Scientist: The target is the peptidoglycan L-alanyl-D-glutamate endopeptidase CwlK: MDKVTQDRIKLLHPKVRDEVSKIVNEANNLLTKHSQIRIVQGLRTIEEQNDLYAQGRTKQGKKVTNAKGGSSFHNYGLAVDFCLLIDDKEISWNMAKDYDEDGKADWTEVVEVFKKYGWEWGGNWSSIKDYPHFQKTFGYTWQKLLDKYNKSDFISGTKYVNI

The starting nanobody, numbered sequentially, is: QVQLQESGGGLVQAGGSLRLSCAASGRISRDYIIGWFRQAPGKEREFVAAVLLIDGSTYYADSVKGRFTISRDNAKNTVFLQMNSLKPEDTAVYYCAGVLEALFPRGSYGGFYWGKGTQVTVSS

Computed backbone of the complex, before any changes:
């Protein structure tokens, strides 16, 4: 597991950190020769998301997102986006490539491991698909998680919502 | 906001080499990708190469792999594109671009910052 991925897993919601680490290690064992998982986005706090949203609206700069803080499971540390890291030096979003030459696309192998652990895949969504994205909701909507956030219903000493 | 300034374009003979520089400044973080796109007259702008500021990982278009090398100066937020074995079809305006890593695979250029571009002309 590369250092960037390790550091990003440590910022996830405490309830999912160990499980995501297991998923990444298991998937990397299947991706035997050239490829491994790179987590490209885990936690993006509500404050960070609101700051990005304000850019090009109430703050200087170009618009970079249409999402307000709280509307994404990334805001609660309950989602990850991934890509492939090839030979420890090159990243890839090629969903069809079989880098380990085992007859399956490496992307598909990663998806299968996440699904095995009960994570929802953005590639299965019926409308706009998000193929790098996985989330684990624990039965909550983002609206309910945002309500918990606004009521300061946090794990003690943190800004992770209790779930 | 992010500011990007390219330099190093020019005229070069086929088979030659050229090195482009991109100085990035402003509100740039380790979570950004800095990269190069190019646009020939009458064509769509196309991806060339990128480097992740978080760890120096790279990404290349197939058309330049093995001929172009992207790198960065960790101390200065400067990104370089070493272009070797240049061909007339590499002739284009080359743009430096910056984007948050998480936004890059979504295909839209709406979250990208762009430089003004530098001309590269490869003569036969």
């Amino acid at each position: 597991m590369d250092k960037v991925t390790q550091d990003r897993i440590k910022l996830l919601h405490p309830k999912v950190r160990d499980e995501v680490s297991k998923i990444v290690n298991e998937a990397n064992n299947l991706l035997t020769k050239h490829s491994q998982i790179r987590i490209v986005q885990g936690l993006r706090t509500i404050e960070e998301q609101n700051d990005l949203y304000a850019q090009g609206r109430t703050k200087q700069g170009k618009k970079v997102t249409n999402a307000k803080g709280g509307s994404s499971f990334h805001n609660y540390g309950l989602a990850v986006d991934f890509c492939l890291l090839i030979d420890d030096k090159e990243i890839s979003w090629n969903m069809a490539k079989d880098y380990d030459e085992d007859g399956k696309a490496d992307w598909t192998e990663v998806v299968e491991v996440f699904k095995k652990y009960g994570w929802e895949w953005g590639g299965n969504w019926s409308s706009i698909k998000d193929y790098p994205h996985f989330q684990k909701t624990f039965g909550y909507t983002w609206q309910k998680l945002l309500d918990k956030y606004n009521k300061s219903d946090f794990i003690s000493g943190t800004k992770y919502v209790n779930i | 906001q992010v500011q990007l300034q390219e330099s190093g374009g020019g005229l070069v003979q086929a088979g030659g080499s050229l090195r482009l520089s991109c100085a990035a400044s402003g509100r740039i973080s380790r979570d950004y990708i800095i990269g190069w796109f190019r646009q020939a007259p009458g064509k769509e702008r196309e991806f060339v190469a990128a480097v992740l500021l978080i760890d120096g990982s790279t990404y290349y278009a197939d058309s330049v792999k093995g001929r172009f090398t992207i790198s960065r100066d960790n101390a200065k937020n400067t990104v370089f594109l070493q272009m070797n074995s240049l061909k007339p079809e590499d002739t284009a305006v080359y743009y430096c671009a910056g984007v948050l890593e998480a936004l890059f695979p979504r295909g839209s250029y709406g979250g990208f910052y762009w430089g003004k571009g530098t001309q590269v002309t490869v003569s036969s």

Colleague: The structures and binding effects are all computed, not measured, and may be mistaken.

Scientist: What does Y113W in the binder's CDR3 do?

Colleague: It ranks level with the starting design, which remains our template. Tyrosine hydrogen-bonds to target Q55 and rests against target K62, whereas tryptophan simply lies against Q55. The larger ring brings no apparent advantage.

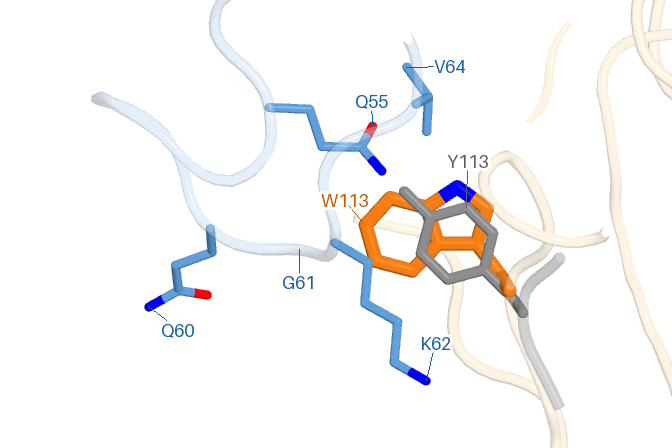
Y113W near target Q55 and K62, with the old side chain gray, the new one orange and target residues blue. The close-ups each come from a single predicted structure, whose polar contacts are dashed; the text follows the consensus of the predictions, so the two can differ.

Scientist: And Y113Q at the same position?

Colleague: The rank is essentially unchanged. Glutamine keeps no lasting contact with the target, so the tyrosine's interactions seem dispensable.

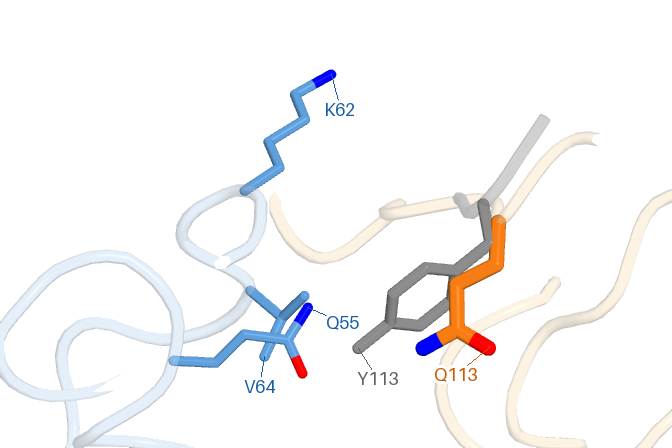
Y113Q beside target Q55, K62 and V64.

Scientist: How does S57T in CDR2 fare?

Colleague: It ties with the template. Serine only grazes target R38, L85, K89 and I91, while threonine's extra methyl group comes with closer contact to K89. Binder R27 also gains a salt bridge to target D51, without evident benefit.

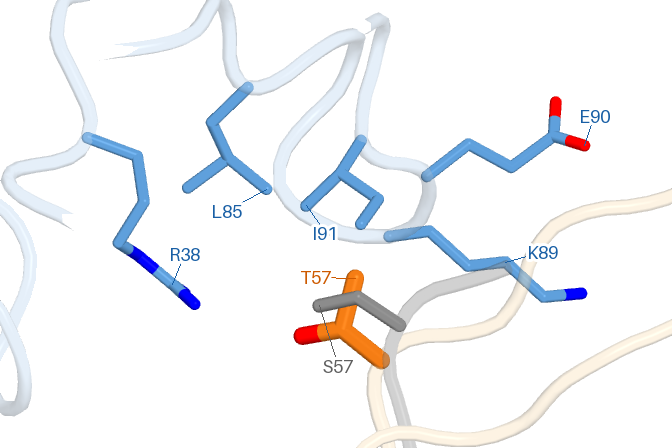
S57T among target R38, L85, K89 and I91.

Scientist: What about R27K/G110S, in CDR1 and CDR3?

Colleague: This candidate is expected to bind about as well as the template. Neither arginine nor lysine at 27 steadily engages the target, and position 110 goes from brushing target K63 to brushing target V64. Both swaps appear peripheral.

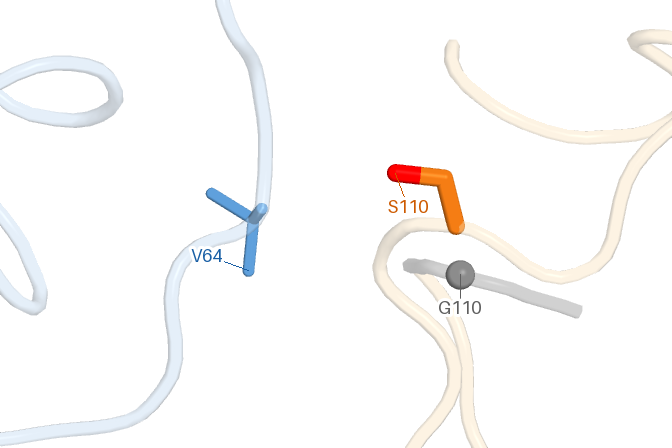
G110S next to target V64.

Scientist: And L100F/L103P, both in CDR3?

Colleague: The pair is predicted to destabilize the complex severely. In the template, L100 sits against target L52 and L103 skims target V64, but the candidate cannot be placed reliably. Phenylalanine may be too bulky, or proline may distort the loop; their effects cannot be separated here.

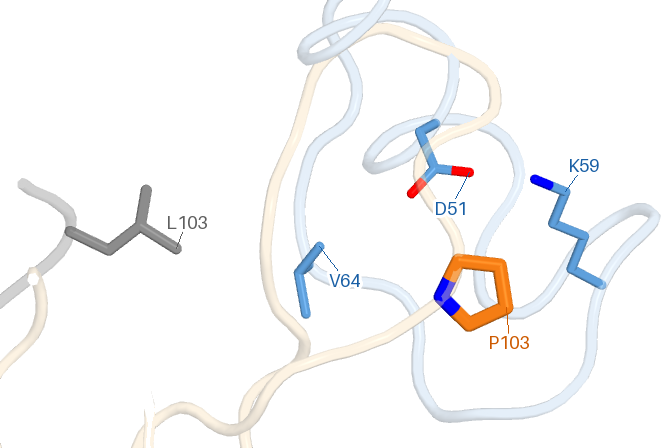
L103P, laid onto the template's pose, near target D51, K59 and V64.

Scientist: What happens with S57N in CDR2?

Colleague: It ranks about the same. Asparagine leans on target K89, which serine hardly reaches, and the binder shifts. Binder Y59 gains a hydrogen bond to the backbone of target K89 and contact with target E90, while binder E101 pairs with target R38. In exchange, binder T58 loses its backbone hydrogen bonds to target K89 and I91, and binder D55 leaves target V4. The gains and losses may cancel.

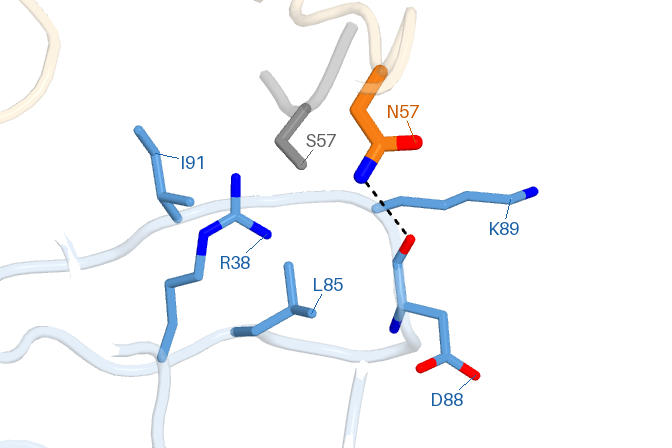
S57N beside target L85, D88, K89 and I91.

Scientist: How about R27T/L103I, in CDR1 and CDR3?

Colleague: The score finds little difference. Position 27 still has no steady partner. Isoleucine, branched nearer the backbone, meets target V64 more fully than leucine does, while binder Y113 loses its hydrogen bond to target Q55.

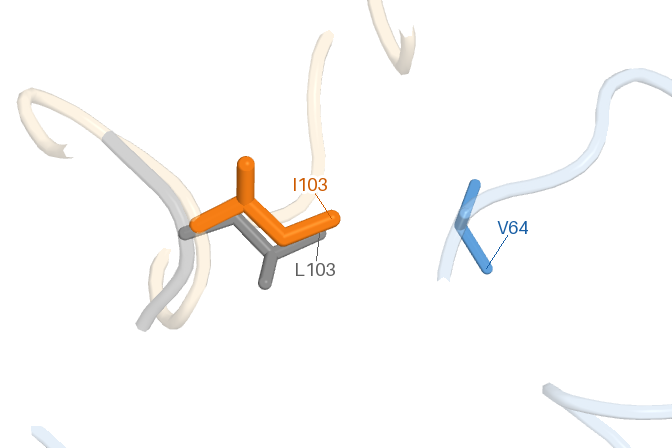
L103I next to target V64.

Scientist: What does S57L in CDR2 do?

Colleague: It is predicted to stabilize the complex and becomes the template. Where serine makes only glancing contact, leucine nestles against target L85, K89 and I91. Threonine and asparagine settle only against K89, so covering the hydrophobic L85 and I91 plausibly makes the difference. Elsewhere, binder E101 gains a salt bridge to target R38, and binder Y113 loses contact with target K62.

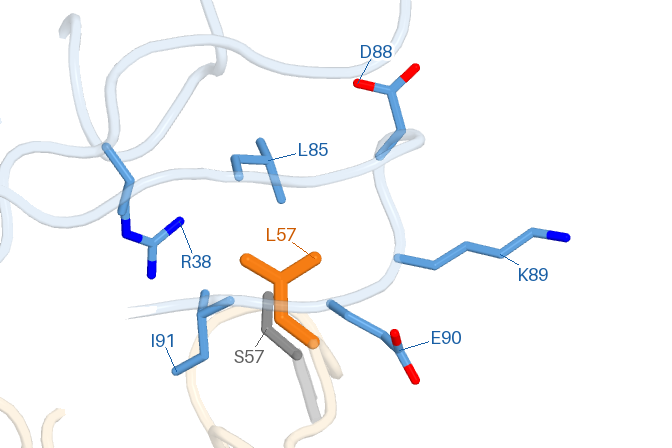
S57L among target R38, L85, K89 and I91.

Scientist: And T58E/E101A, in CDR2 and CDR3?

Colleague: That candidate ranks higher, and both swaps join the template. Glutamate at 58 keeps the backbone-to-backbone hydrogen bonds with target K89 and I91, but drops threonine's additional bond to the K89 backbone and sits near the similarly charged target E90. Alanine at 101 gives up salt bridges to target R8 and R38 and packing against target V40, only grazing V40 and target W93.

Those local changes don't explain the gain. Binder I33 does now meet target W93, and binder Y113 regains target K62, so the loops may settle more comfortably. Neither swap can be credited alone.

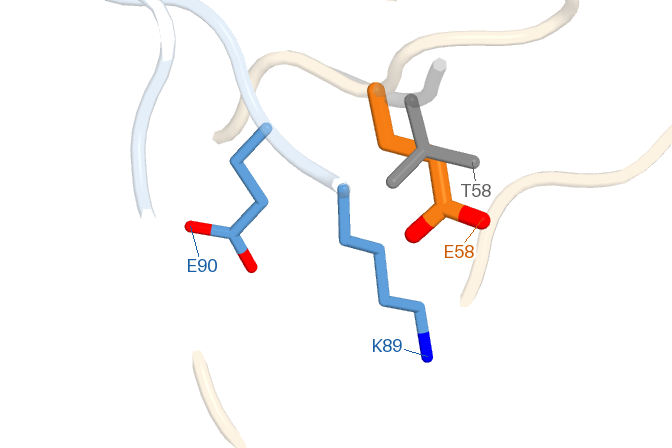
T58E beside target K89 and E90.

Scientist: What comes of I33W/A101F, in CDR1 and CDR3?

Colleague: It is expected to be a far weaker binder. The template's I33 rests on target W93, with A101 just reaching target V40 and W93. With both enlarged, no dependable binding arrangement emerges. Large rings probably crowd this area, though either swap could be responsible.

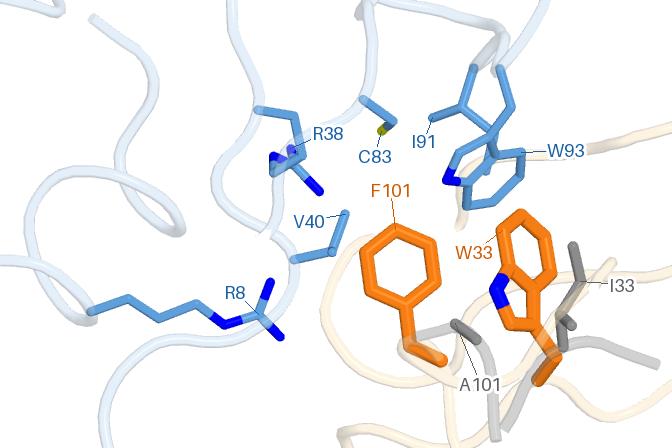
I33W/A101F near target R38, V40, I91 and W93.

Scientist: How does D55S in CDR2 fare?

Colleague: It is far inferior by the score. Aspartate forms a salt bridge with target R38, which a neutral serine cannot replace, and the binder's placement becomes uncertain. That charge pair likely anchors CDR2.

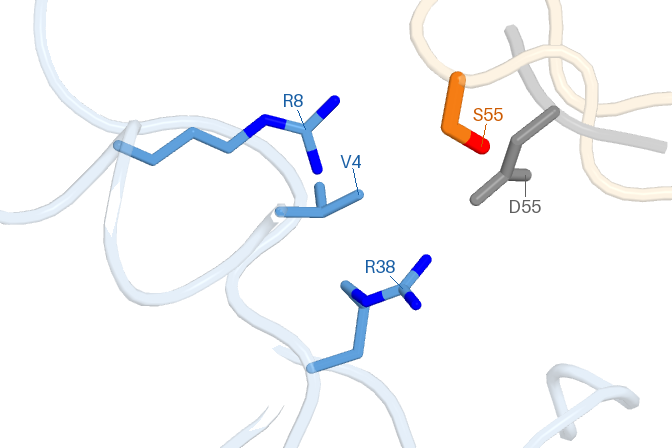
D55S near target V4, R8 and R38.

Scientist: And D31P in CDR1?

Colleague: It ranks far lower. The template's D31 forms a salt bridge with target R8, whereas the candidate has no trustworthy pose. Proline both removes the charge and restricts the backbone, and either could matter.

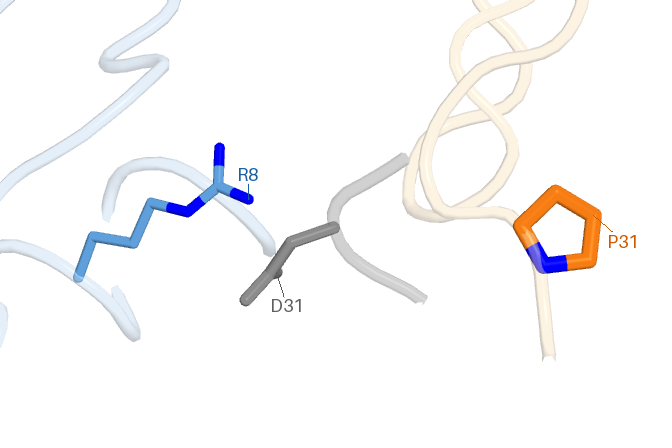
D31P, laid onto the template's pose, beside target R8.

Scientist: What about I33N/Y59M, in CDR1 and CDR2?

Colleague: These swaps are predicted to destabilize the complex greatly. Polar asparagine loses isoleucine's contact with target W93. Methionine keeps tyrosine's contacts with target I91 and W93 but not S92. Binder Y113 also lets go of target Q55 and K62, and moving binder E58 away from target E90 does not compensate. Poorer packing around W93 is a plausible cause, though neither swap is tested alone.

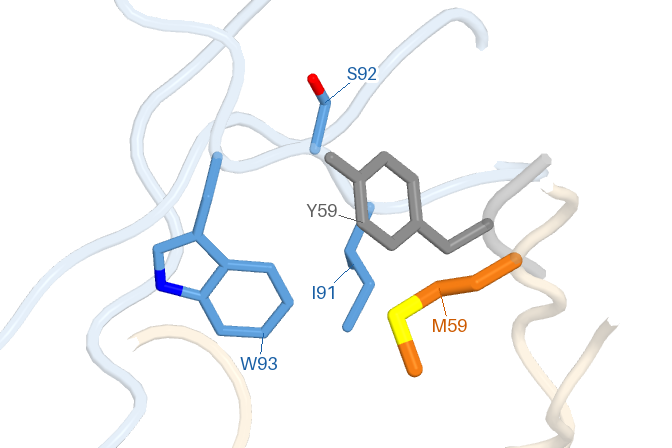
Y59M beside target I91, S92 and W93.

Scientist: What does R106K in CDR3 do?

Colleague: It is expected to be a stronger binder and is carried forward as the template. Like arginine, lysine forms salt bridges with target D81 and D130 and lies against D130, while binder Y113 loses target K62. Lysine's compact charged group might fit this acidic site better, but the contacts don't account for the improvement.

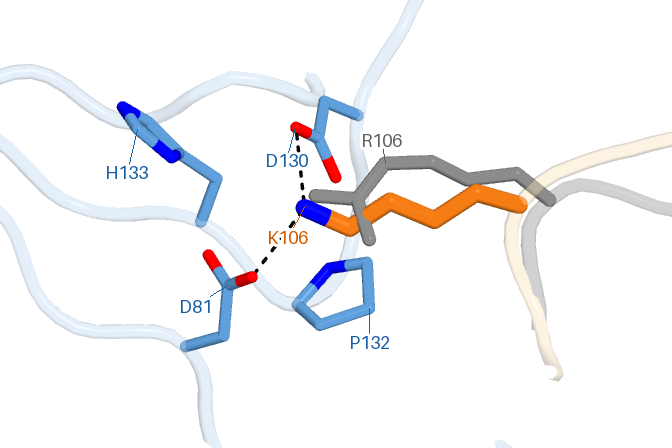
R106K among target D81, D130, P132 and H133.

Scientist: And A102S/G111S in CDR3?

Colleague: The candidate ranks alongside the template. Serine at 102 keeps alanine's contact with target Q41 and adds a hydrogen bond to target R44. Serine at 111 presses on target V64, which glycine only skims, while binder L103 loses its own contact with V64.

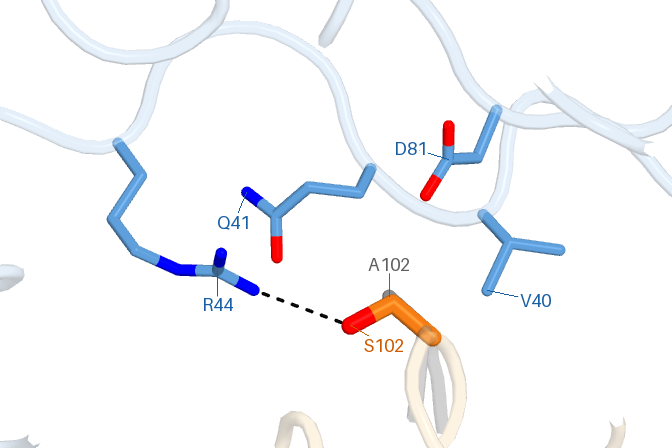
A102S near target Q41 and R44.

Scientist: What about G111S alone?

Colleague: Predicted stability is about the same. Glycine's faint contacts with target Q55, K62, K63 and V64 give way to firmer contact with V64. Binder L103 keeps its contact this time, so extra packing here seems to add little.

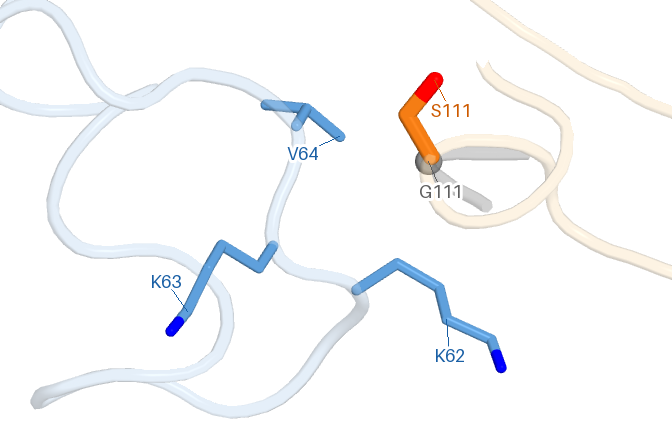
G111S beside target K62, K63 and V64.

Scientist: And A102S alone?

Colleague: It is equivalent by the score. Contact with target Q41 persists, and the hydrogen bond to target R44 appears again. That bond may only repay the cost of taking water away from the polar groups.

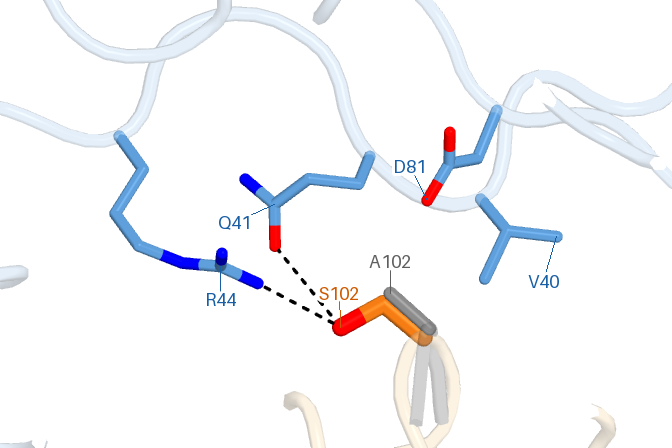
A102S among target V40, Q41, R44 and D81.

Scientist: How does L103F in CDR3 fare?

Colleague: Its rank matches the template's, so leucine stays. Phenylalanine retains leucine's contact with target V64 and also reaches target L52. There appears to be room for a ring, but no reward for it.

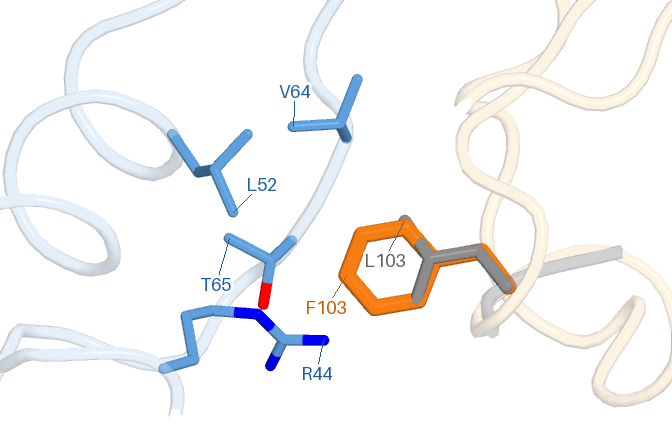
L103F near target R44, L52, V64 and T65.

Scientist: Which design is best overall?

Colleague: The one carrying S57L/T58E/E101A/R106K ranks far above the start and has a confidently predicted interface: QVQLQESGGGLVQAGGSLRLSCAASGRISRDYIIGWFRQAPGKEREFVAAVLLIDGLEYYADSVKGRFTISRDNAKNTVFLQMNSLKPEDTAVYYCAGVLAALFPKGSYGGFYWGKGTQVTVSS

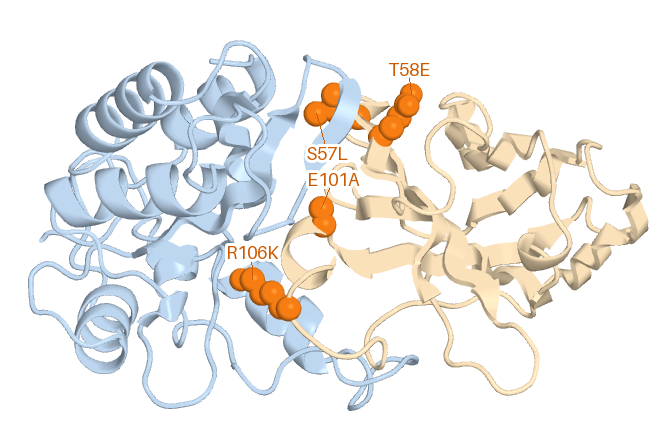
The whole final complex, with the target pale blue, the binder pale orange and side chains that differ from the start as orange spheres.

Scientist: So what does this target want from a binder?

Colleague: The predictions favor hydrophobic coverage of target L85, I91 and W93. On the binder, that means leucine at 57, L52 and Y59 against target I91, and I33, Y59, F104 and P105 around target W93. The backbone at binder position 58 pairs with the target strand at K89 and I91.

They also favor matched charges: binder D55 facing target R38, binder D31 facing target R8, and lysine rather than arginine at 106 facing target D81 and D130. Alanine at 101 is favored in combination with glutamate at 58.

Changing the contacts at binder positions 102, 103, 111 and 113 brings little predicted gain. The predictions argue against D55S and D31P, and against the pairs I33W/A101F, I33N/Y59M and L100F/L103P. They suggest keeping those acidic anchors, being wary of new prolines in the loops, and surrounding target W93 with nonpolar side chains that fit without crowding.